Engineer: A tryptophan sits on a loop at this site on a bacterial glutathione peroxidase, and the binder is a nanobody.

The target sequence is MSIYEIIVQKQDGTDQSMSDFQGQVLLVVNTAPGCGLAPQYKELQELYDIYKDKGFVVLDFPCNQFLNQAPGSDEEINQTCSLTYGTSFPRFAKIEVNGAGASPLYRYLKKEKSTLLGGRIEWNFTKFLVDRQGRVVKRYLPTTSPLKLKEDIELYLEK

The starting nanobody is QVQLVESGGGSVQPGGSLRLSCVVSGYTFIKLSTGWFRQVPGKGLEWVSGIYTIDSDTYYADSVKGRFTISQDNAKNTVYLQMNSLKPEDTAMYYCAALFLDERRAEMYEYWGKGTQVTVSS

The two are predicted to dock like this:
């Protein structure tokens, strides 16, 4: 199974195929605007601004499973993230990342980069890096600053 | 100050049972998970079992699946390890450890107890 066979839901409720991102390096992040790690939104935007014209994109998946830190509708989340953190990278409909209701994308990502504890997503702002061929190449802890990923992003942009 | 205190260790014959407890106190950070590790003298530390705080989801090393059960009582800040069908190979010092998240500083911290001895011998 390829990541490009996976369908995700946009905030307007319509479907989008992950194949739309074929050939790009992807940073897939589960997010929450109410989280104490939310300052990472600005760092993610900085990465996007630096690398977007070189084939890089940040894919933002809001998730409320960690202490209800992403409450409200998709519209409210989008307004908060845009107004408070100035983000312009693609943001998708709110999803679950763990449990029986986990998004198909997150079931795939966890299988490709599992951890000692079964691949469970640890918290908001867990990051997965996907190369231009759709291979999940690295997973980063919630506490890893997005700006520390620059070297990895540049490496996979050159491939 | 964060403290993890294990109890419930002791000596039992093969086939016996013990229940370990880990009481976690003194934290202001978010506790993500608690786990049990064990160490046989002269060998490295071995992960045994883990439990996530939020939803009580559980994980086990292959060597203990079906024999050990981890559980928690979040109201008492206590994590338990029920150890059944004990074997001499389970003899070790057992440690609990907890993983915490400090959202303000964007840091994760790992705290350990001092351990409780489990001895399985005839």
């Amino acid at each position: 199974m390829s990541i490009y066979e996976i369908i995700v839901q946009k905030q307007d409720g319509t479907d989008q195929s992950m194949s739309d991102f074929q050939g790009q390096v992807l940073l897939v992040v589960n997010t929450a605007p109410g989280c104490g790690l939310a300052p990472q939104y600005k760092e993610l935007q900085e990465l996007y601004d630096i690398y977007k014209d070189k084939g890089f994109v940040v894919l933002d998946f809001p998730c409320n499973q960690f202490l209800n830190q992403a409450p409200g509708s998709d519209e409210e989340i989008n307004q908060t993230c845009s107004l408070t953190y100035g983000t312009s990278f693609p943001r998708f409909a709110k999803i679950e990342v763990n449990g029986a209701g986990a998004s198909p994308l997150y079931r795939y990502l966890k299988k490709e980069k599992s951890t000692l504890l079964g691949g469970r997503i640890e918290w908001n702002f867990t990051k997965f890096l996907v190369d231009r061929q759709g291979r999940v190449v690295k997973r980063y802890l919630p506490t890893t600053s997005p700006l520390k990923l620059k070297e990895d992003i540049e490496l996979y942009l050159e491939k | 100050q964060v403290q993890l205190v294990e109890s419930g260790g002791g000596s039992v014959q093969p086939g016996g049972s013990l229940r370990l407890s880990c009481v976690v106190s003194g934290y202001t950070f978010i506790k993500l998970s608690t786990g049990w590790f064990r160490q046989v003298p002269g060998k490295g530390l071995e992960w045994v079992s883990g439990i996530y705080t939020i939803d009580s989801d559980t994980y086990y090393a292959d060597s203990v699946k079906g024999r050990f059960t981890i559980s928690q009582d979040n109201a008492k800040n206590t994590v338990y390890l029920q150890m059944n069908s004990l074997k001499p190979e389970d003899t070790a010092m057992y440690y609990c450890a907890a993983l915490f998240l400090d959202e303000r500083r964007a840091e994760m911290y790992e705290y350990w107890g001092k351990g409780t001895q489990v001895t399985v011998s005839s």

Numbering runs sequentially along each chain, without an antibody scheme. What surrounds that tryptophan?

Analyst: Every structure and change in binding here is a computed prediction, never a measurement. The target's W123 meets the nanobody's I30 and L32 in CDR1, I54 in CDR2, and L101 and E103 in CDR3. Nearby, target R120 forms salt bridges with the binder's D55 and D57, while target L116 and L117 lie against framework W47.

Engineer: Give me a call on L101F in CDR3: keep, cut, or indifferent?

Analyst: Cut; predicted binding worsens. Leucine rests against target W123, but the phenylalanine candidate cannot be placed reliably. A rigid ring may be too bulky here, though no dependable contacts confirm that.

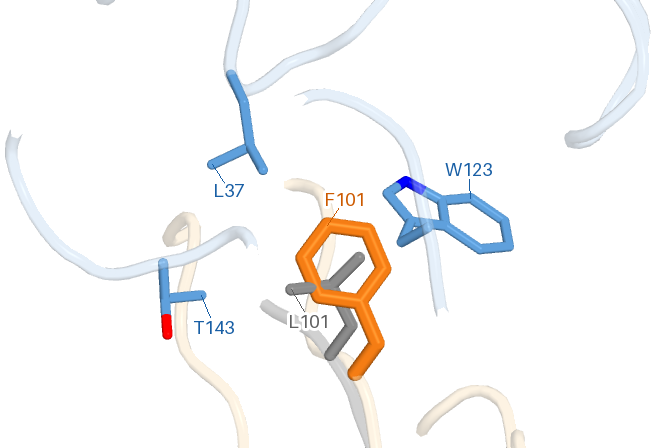
L101F near target L37, W123 and T143, with the old side chain gray, the new one orange and target residues blue. Here and below, any dashes link polar atoms that lie close in one sampled model; the description keeps to bonds found in a majority of the models.

Engineer: Which direction does binding move with L101I and A106S, both in CDR3?

Analyst: Upward, by prediction, so this becomes the working design. Isoleucine keeps the contact with target W123 and adds T143. Alanine only grazed target L37 and T143, whereas serine's hydroxyl hydrogen bonds to the T143 backbone. Either swap could be responsible.

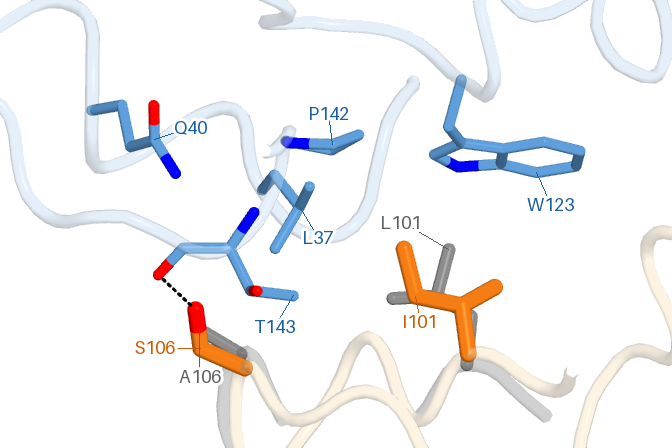
L101I and A106S with target L37, W123, P142 and T143.

Engineer: With F29G in CDR1, would the binder hold the target more firmly?

Analyst: Yes, more firmly in the model, and the swap stays. Neither residue makes a lasting target contact, and the binder's S106 even loses its new hydrogen bond, so the contacts don't explain the gain. Glycine might let the loop settle differently.

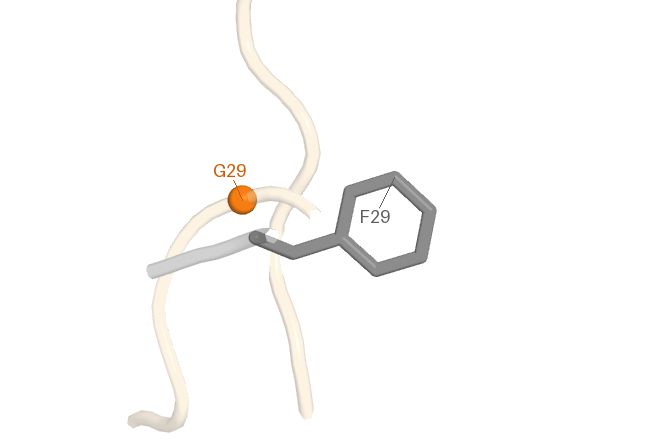
F29G, with no target residue close enough to draw.

Engineer: Is Y59M in CDR2 tolerated without loss of affinity?

Analyst: No, predicted affinity is lost, so tyrosine stays. It lies against target L117 and R120 and hydrogen bonds to the arginine. Methionine touches L117 and G118 but leaves R120. A flexible chain may be a poor substitute for the flat ring.

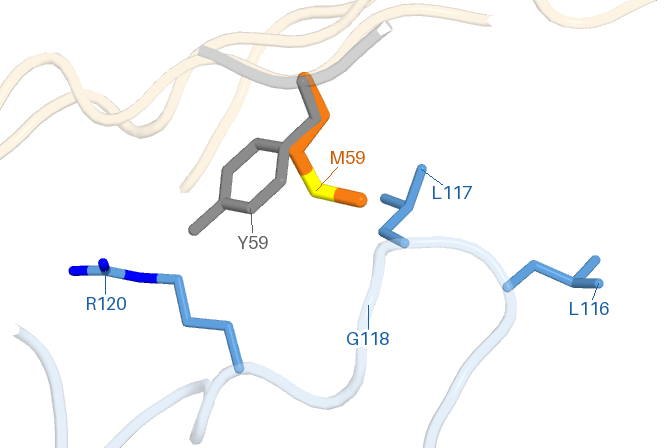
Y59M beside target L117, G118 and R120.

Engineer: Would Y52F in CDR2 with I101T in CDR3 strengthen the grip?

Analyst: No, the modelled grip is far weaker, and both are dropped. Y52 sits against target L117 and R120 and hydrogen bonds to the E122 backbone, while I101 meets W123 and T143. The candidate has no trustworthy placement. Phenylalanine lacks tyrosine's hydroxyl, and threonine brings polarity to a greasy contact, so either could hurt.

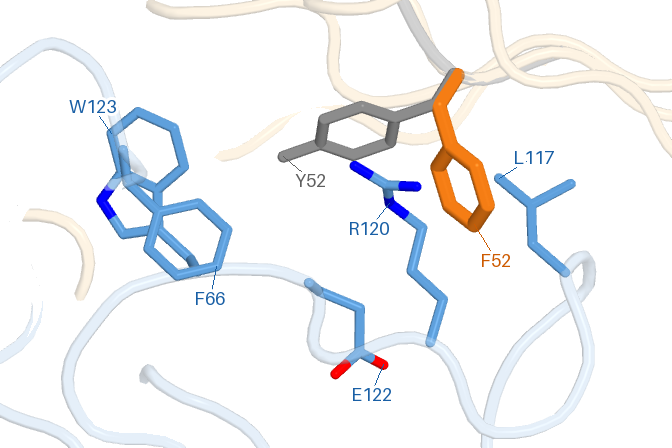
Y52F laid onto the earlier design's pose, near target L117, R120 and E122.

Engineer: Is the binder worse than the working design after L32K in CDR1 and M108Y in CDR3?

Analyst: Yes, it is predicted to bind far worse, so neither stays. L32 touches target W123, and M108 lies along L141, P142 and T143. The new arrangement is too uncertain to read. Lysine could put a charge in a nonpolar spot, or tyrosine could crowd a surface that flexible methionine fits.

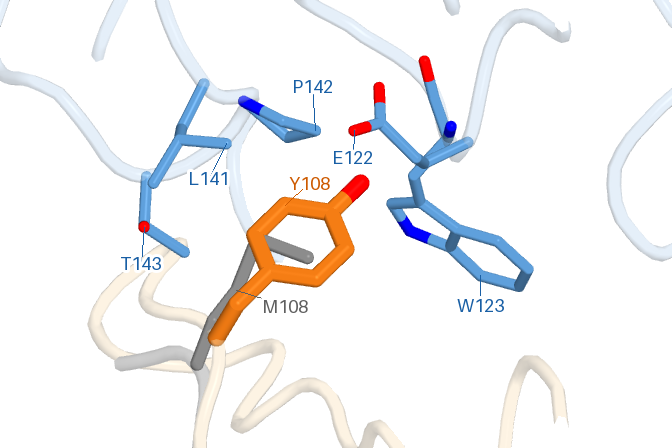
M108Y laid onto the earlier design's pose, near target L141, P142 and T143.

Engineer: Keep, cut, or indifferent on I30V in CDR1 with L99R in CDR3?

Analyst: Keep both; computed binding improves. Valine touches target W123 as isoleucine did. L99 hardly reached target E122, but arginine forms a salt bridge with it and lies against L116, and the binder's M108 now meets E122 too. The charge pair is a plausible cause, although the swaps arrive together.

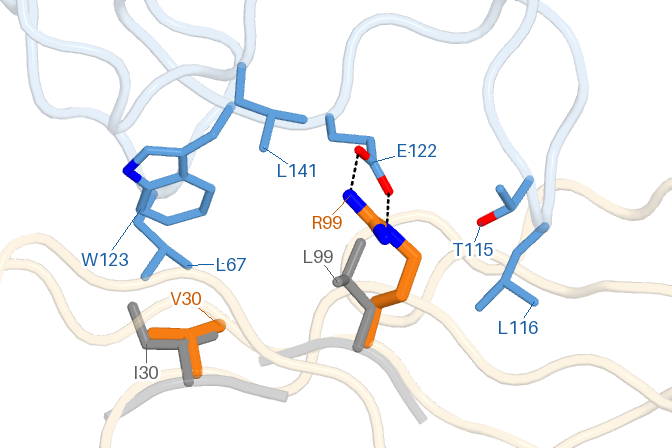
L99R and I30V with target L116, E122 and W123.

Engineer: Which way does binding move with D55G in CDR2?

Analyst: Sharply downward in the prediction, so aspartate stays. Its salt bridge with target R120 disappears, and glycine makes no stable contact in its place. This lone swap suggests the charge pair matters greatly, though glycine may also loosen the loop.

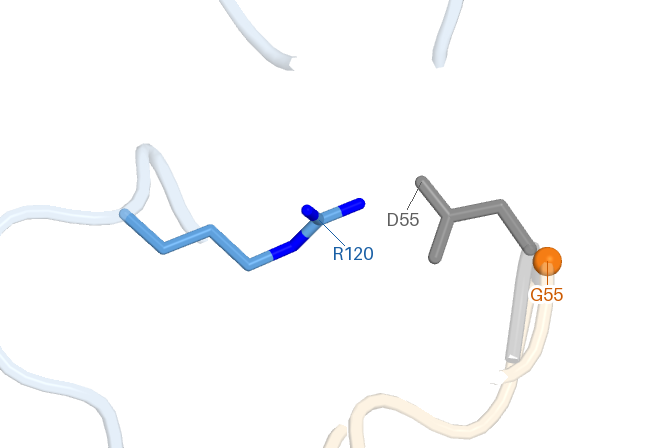
D55G beside target R120.

Engineer: Would E107K and E110D in CDR3 give a firmer hold?

Analyst: No, the expected hold is about as firm as before, and the working design is unchanged. Either residue at 107 only brushes target T143, and shortening 110 removes a faint touch on T115. Contacts elsewhere shuffle around target L116, L117 and G118. Both positions look peripheral.

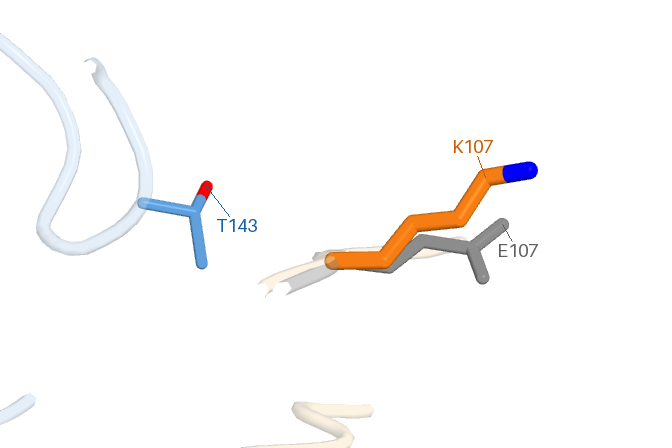
E107K near target T143.

Engineer: Does affinity survive D57S in CDR2 together with R99T in CDR3?

Analyst: No, predicted affinity falls, and both are discarded. Serine reduces the salt bridge with target R120 to a hydrogen bond. Threonine scarcely reaches target E122, giving up that salt bridge and the L116 contact, and the binder's M108 leaves E122. Losing charge pairs probably costs binding, but their shares can't be separated.

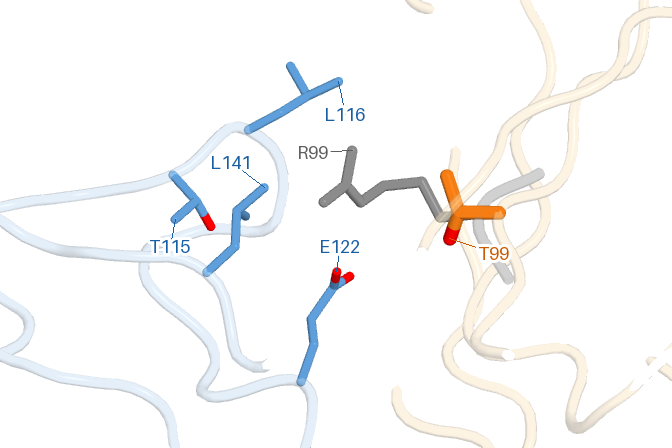
R99T near target L116 and E122.

Engineer: Would Y59F in CDR2 with R99K in CDR3 tighten the grip?

Analyst: No, modelled binding stays roughly where it was, so neither is adopted. Phenylalanine loses the hydrogen bond to target R120 but keeps L117 and adds G118. Lysine preserves the E122 salt bridge, though some surrounding packing goes and the binder's I54 picks up target F66. Set beside the methionine and threonine candidates, this suggests that a ring at 59 and a positive charge at 99 are the useful features.

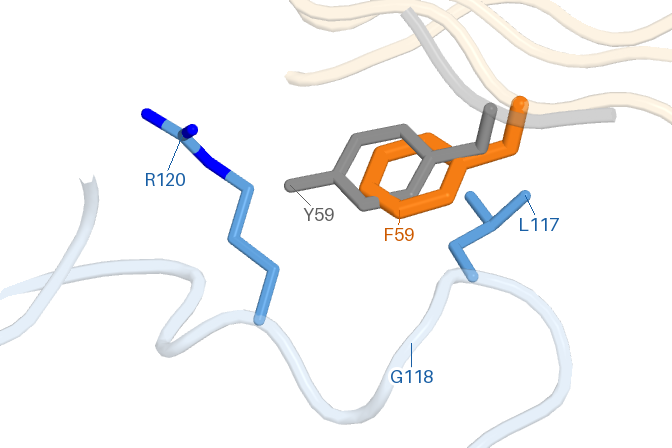
Y59F beside target L117, G118 and R120.

Engineer: Do Y52F in CDR2 and E107G in CDR3 make a worse binder than the working design?

Analyst: Yes, far worse by prediction, and both are cut. Y52 here touches target F66, L117 and R120 and bonds to the E122 backbone, while E107 merely skims T143. The candidate's position is unresolved. Both candidates with Y52F fare this way, which casts suspicion on the missing hydroxyl, but neither isolates it.

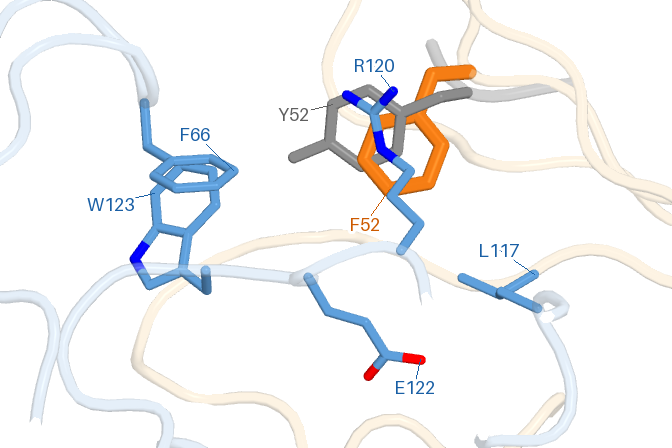
Y52F among target F66, L117, R120 and E122.

Engineer: What's your call on L32R in CDR1 with S106Q in CDR3?

Analyst: Cut; predicted binding worsens greatly. L32 rests on target W123 and S106 sits at the edge of L37 and T143, but the candidate yields no reliable arrangement. A charge at 32 is again suspect, though the longer glutamine could also crowd the target.

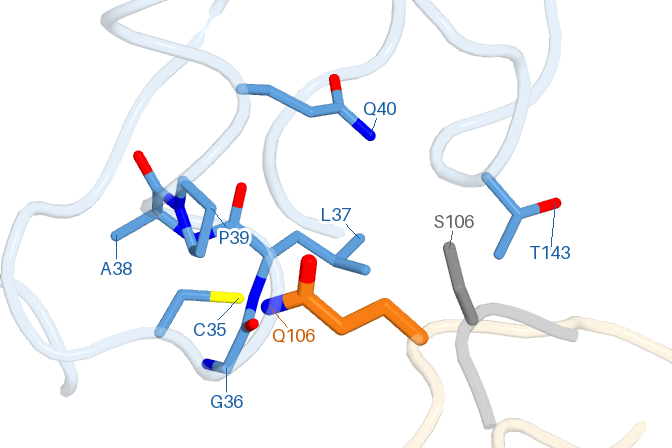
S106Q laid onto the earlier design's pose, near target G36, L37 and T143.

Engineer: Where does binding go with L32Q in CDR1 and S106A in CDR3?

Analyst: Steeply downward in the model, so neither is kept. Glutamine still touches target W123 and adds contact with E122, including a hydrogen bond to its backbone. Alanine grazes L37 and T143 just as serine does. That points tentatively to position 32, where a new hydrogen bond may not repay the cost of burying a polar group.

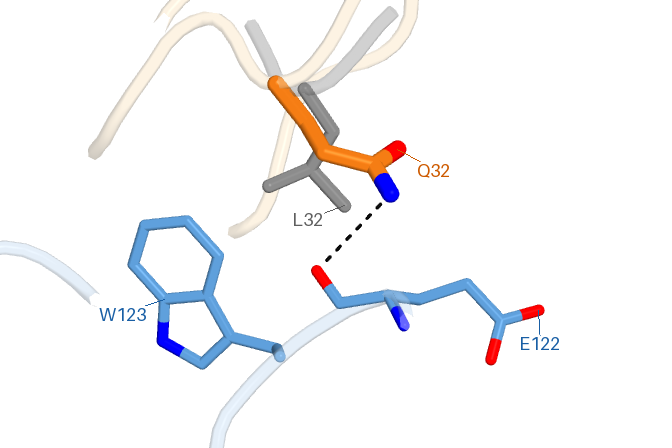
L32Q beside target E122 and W123.

Engineer: Would E107K alone in CDR3 make the binder hold on more firmly?

Analyst: No, predicted binding is about the same, and glutamate stays. Both side chains make only glancing contact with target T143, so charge seems to matter little here.

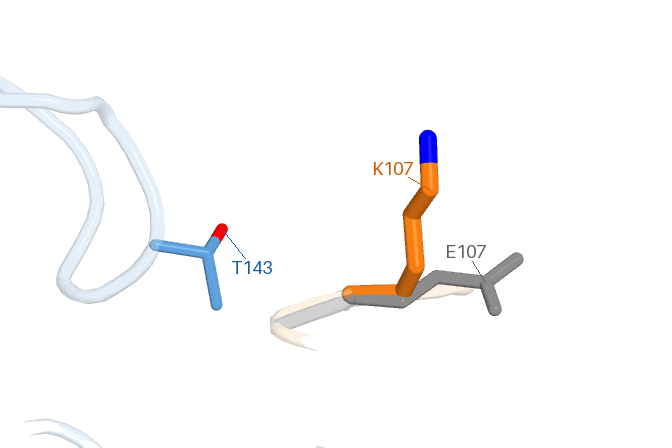
E107K alongside target T143.

Engineer: Which design comes out best overall?

Analyst: The one carrying F29G, I30V, L99R, L101I and A106S. It is predicted to bind far better than the start, with moderate confidence in the modelled interface.

Its sequence is QVQLVESGGGSVQPGGSLRLSCVVSGYTGVKLSTGWFRQVPGKGLEWVSGIYTIDSDTYYADSVKGRFTISQDNAKNTVYLQMNSLKPEDTAMYYCAARFIDERRSEMYEYWGKGTQVTVSS

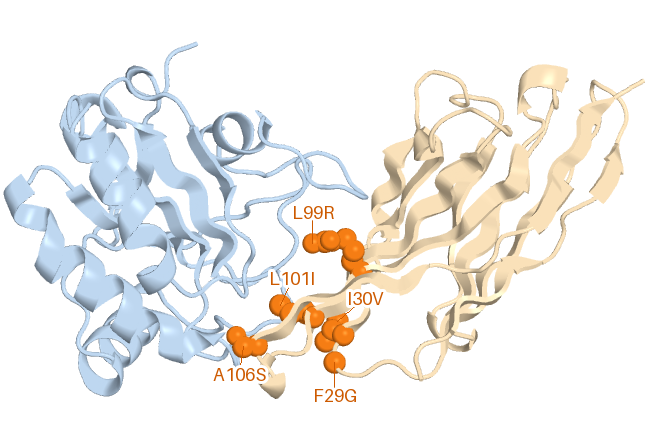
The final complex, with the target pale blue, the binder pale orange and side chains that differ from the start as orange spheres.

Engineer: What does this target want from a binder?

Analyst: The predictions favor aliphatic side chains around target W123: leucine at binder position 32, isoleucine at 101 and valine or isoleucine at 30. They also favor complementary charges, with aspartates at 55 and 57 facing target R120, and arginine or lysine at 99 facing E122. Target L117 appears suited to aromatic neighbors, tyrosine at 52 and tyrosine or phenylalanine at 59. The best design also has glycine at 29, M108 along target L141 to T143, and E103 hydrogen bonded to target G36, Q69 and W123, though E103 is never varied.

The clearest things to avoid, on these predictions, are glycine at 55, phenylalanine at 101 and methionine at 59. Paired swaps also argue, less directly, against polar or charged residues at 32, removing the hydroxyl at 52, and larger side chains at 106 or 108.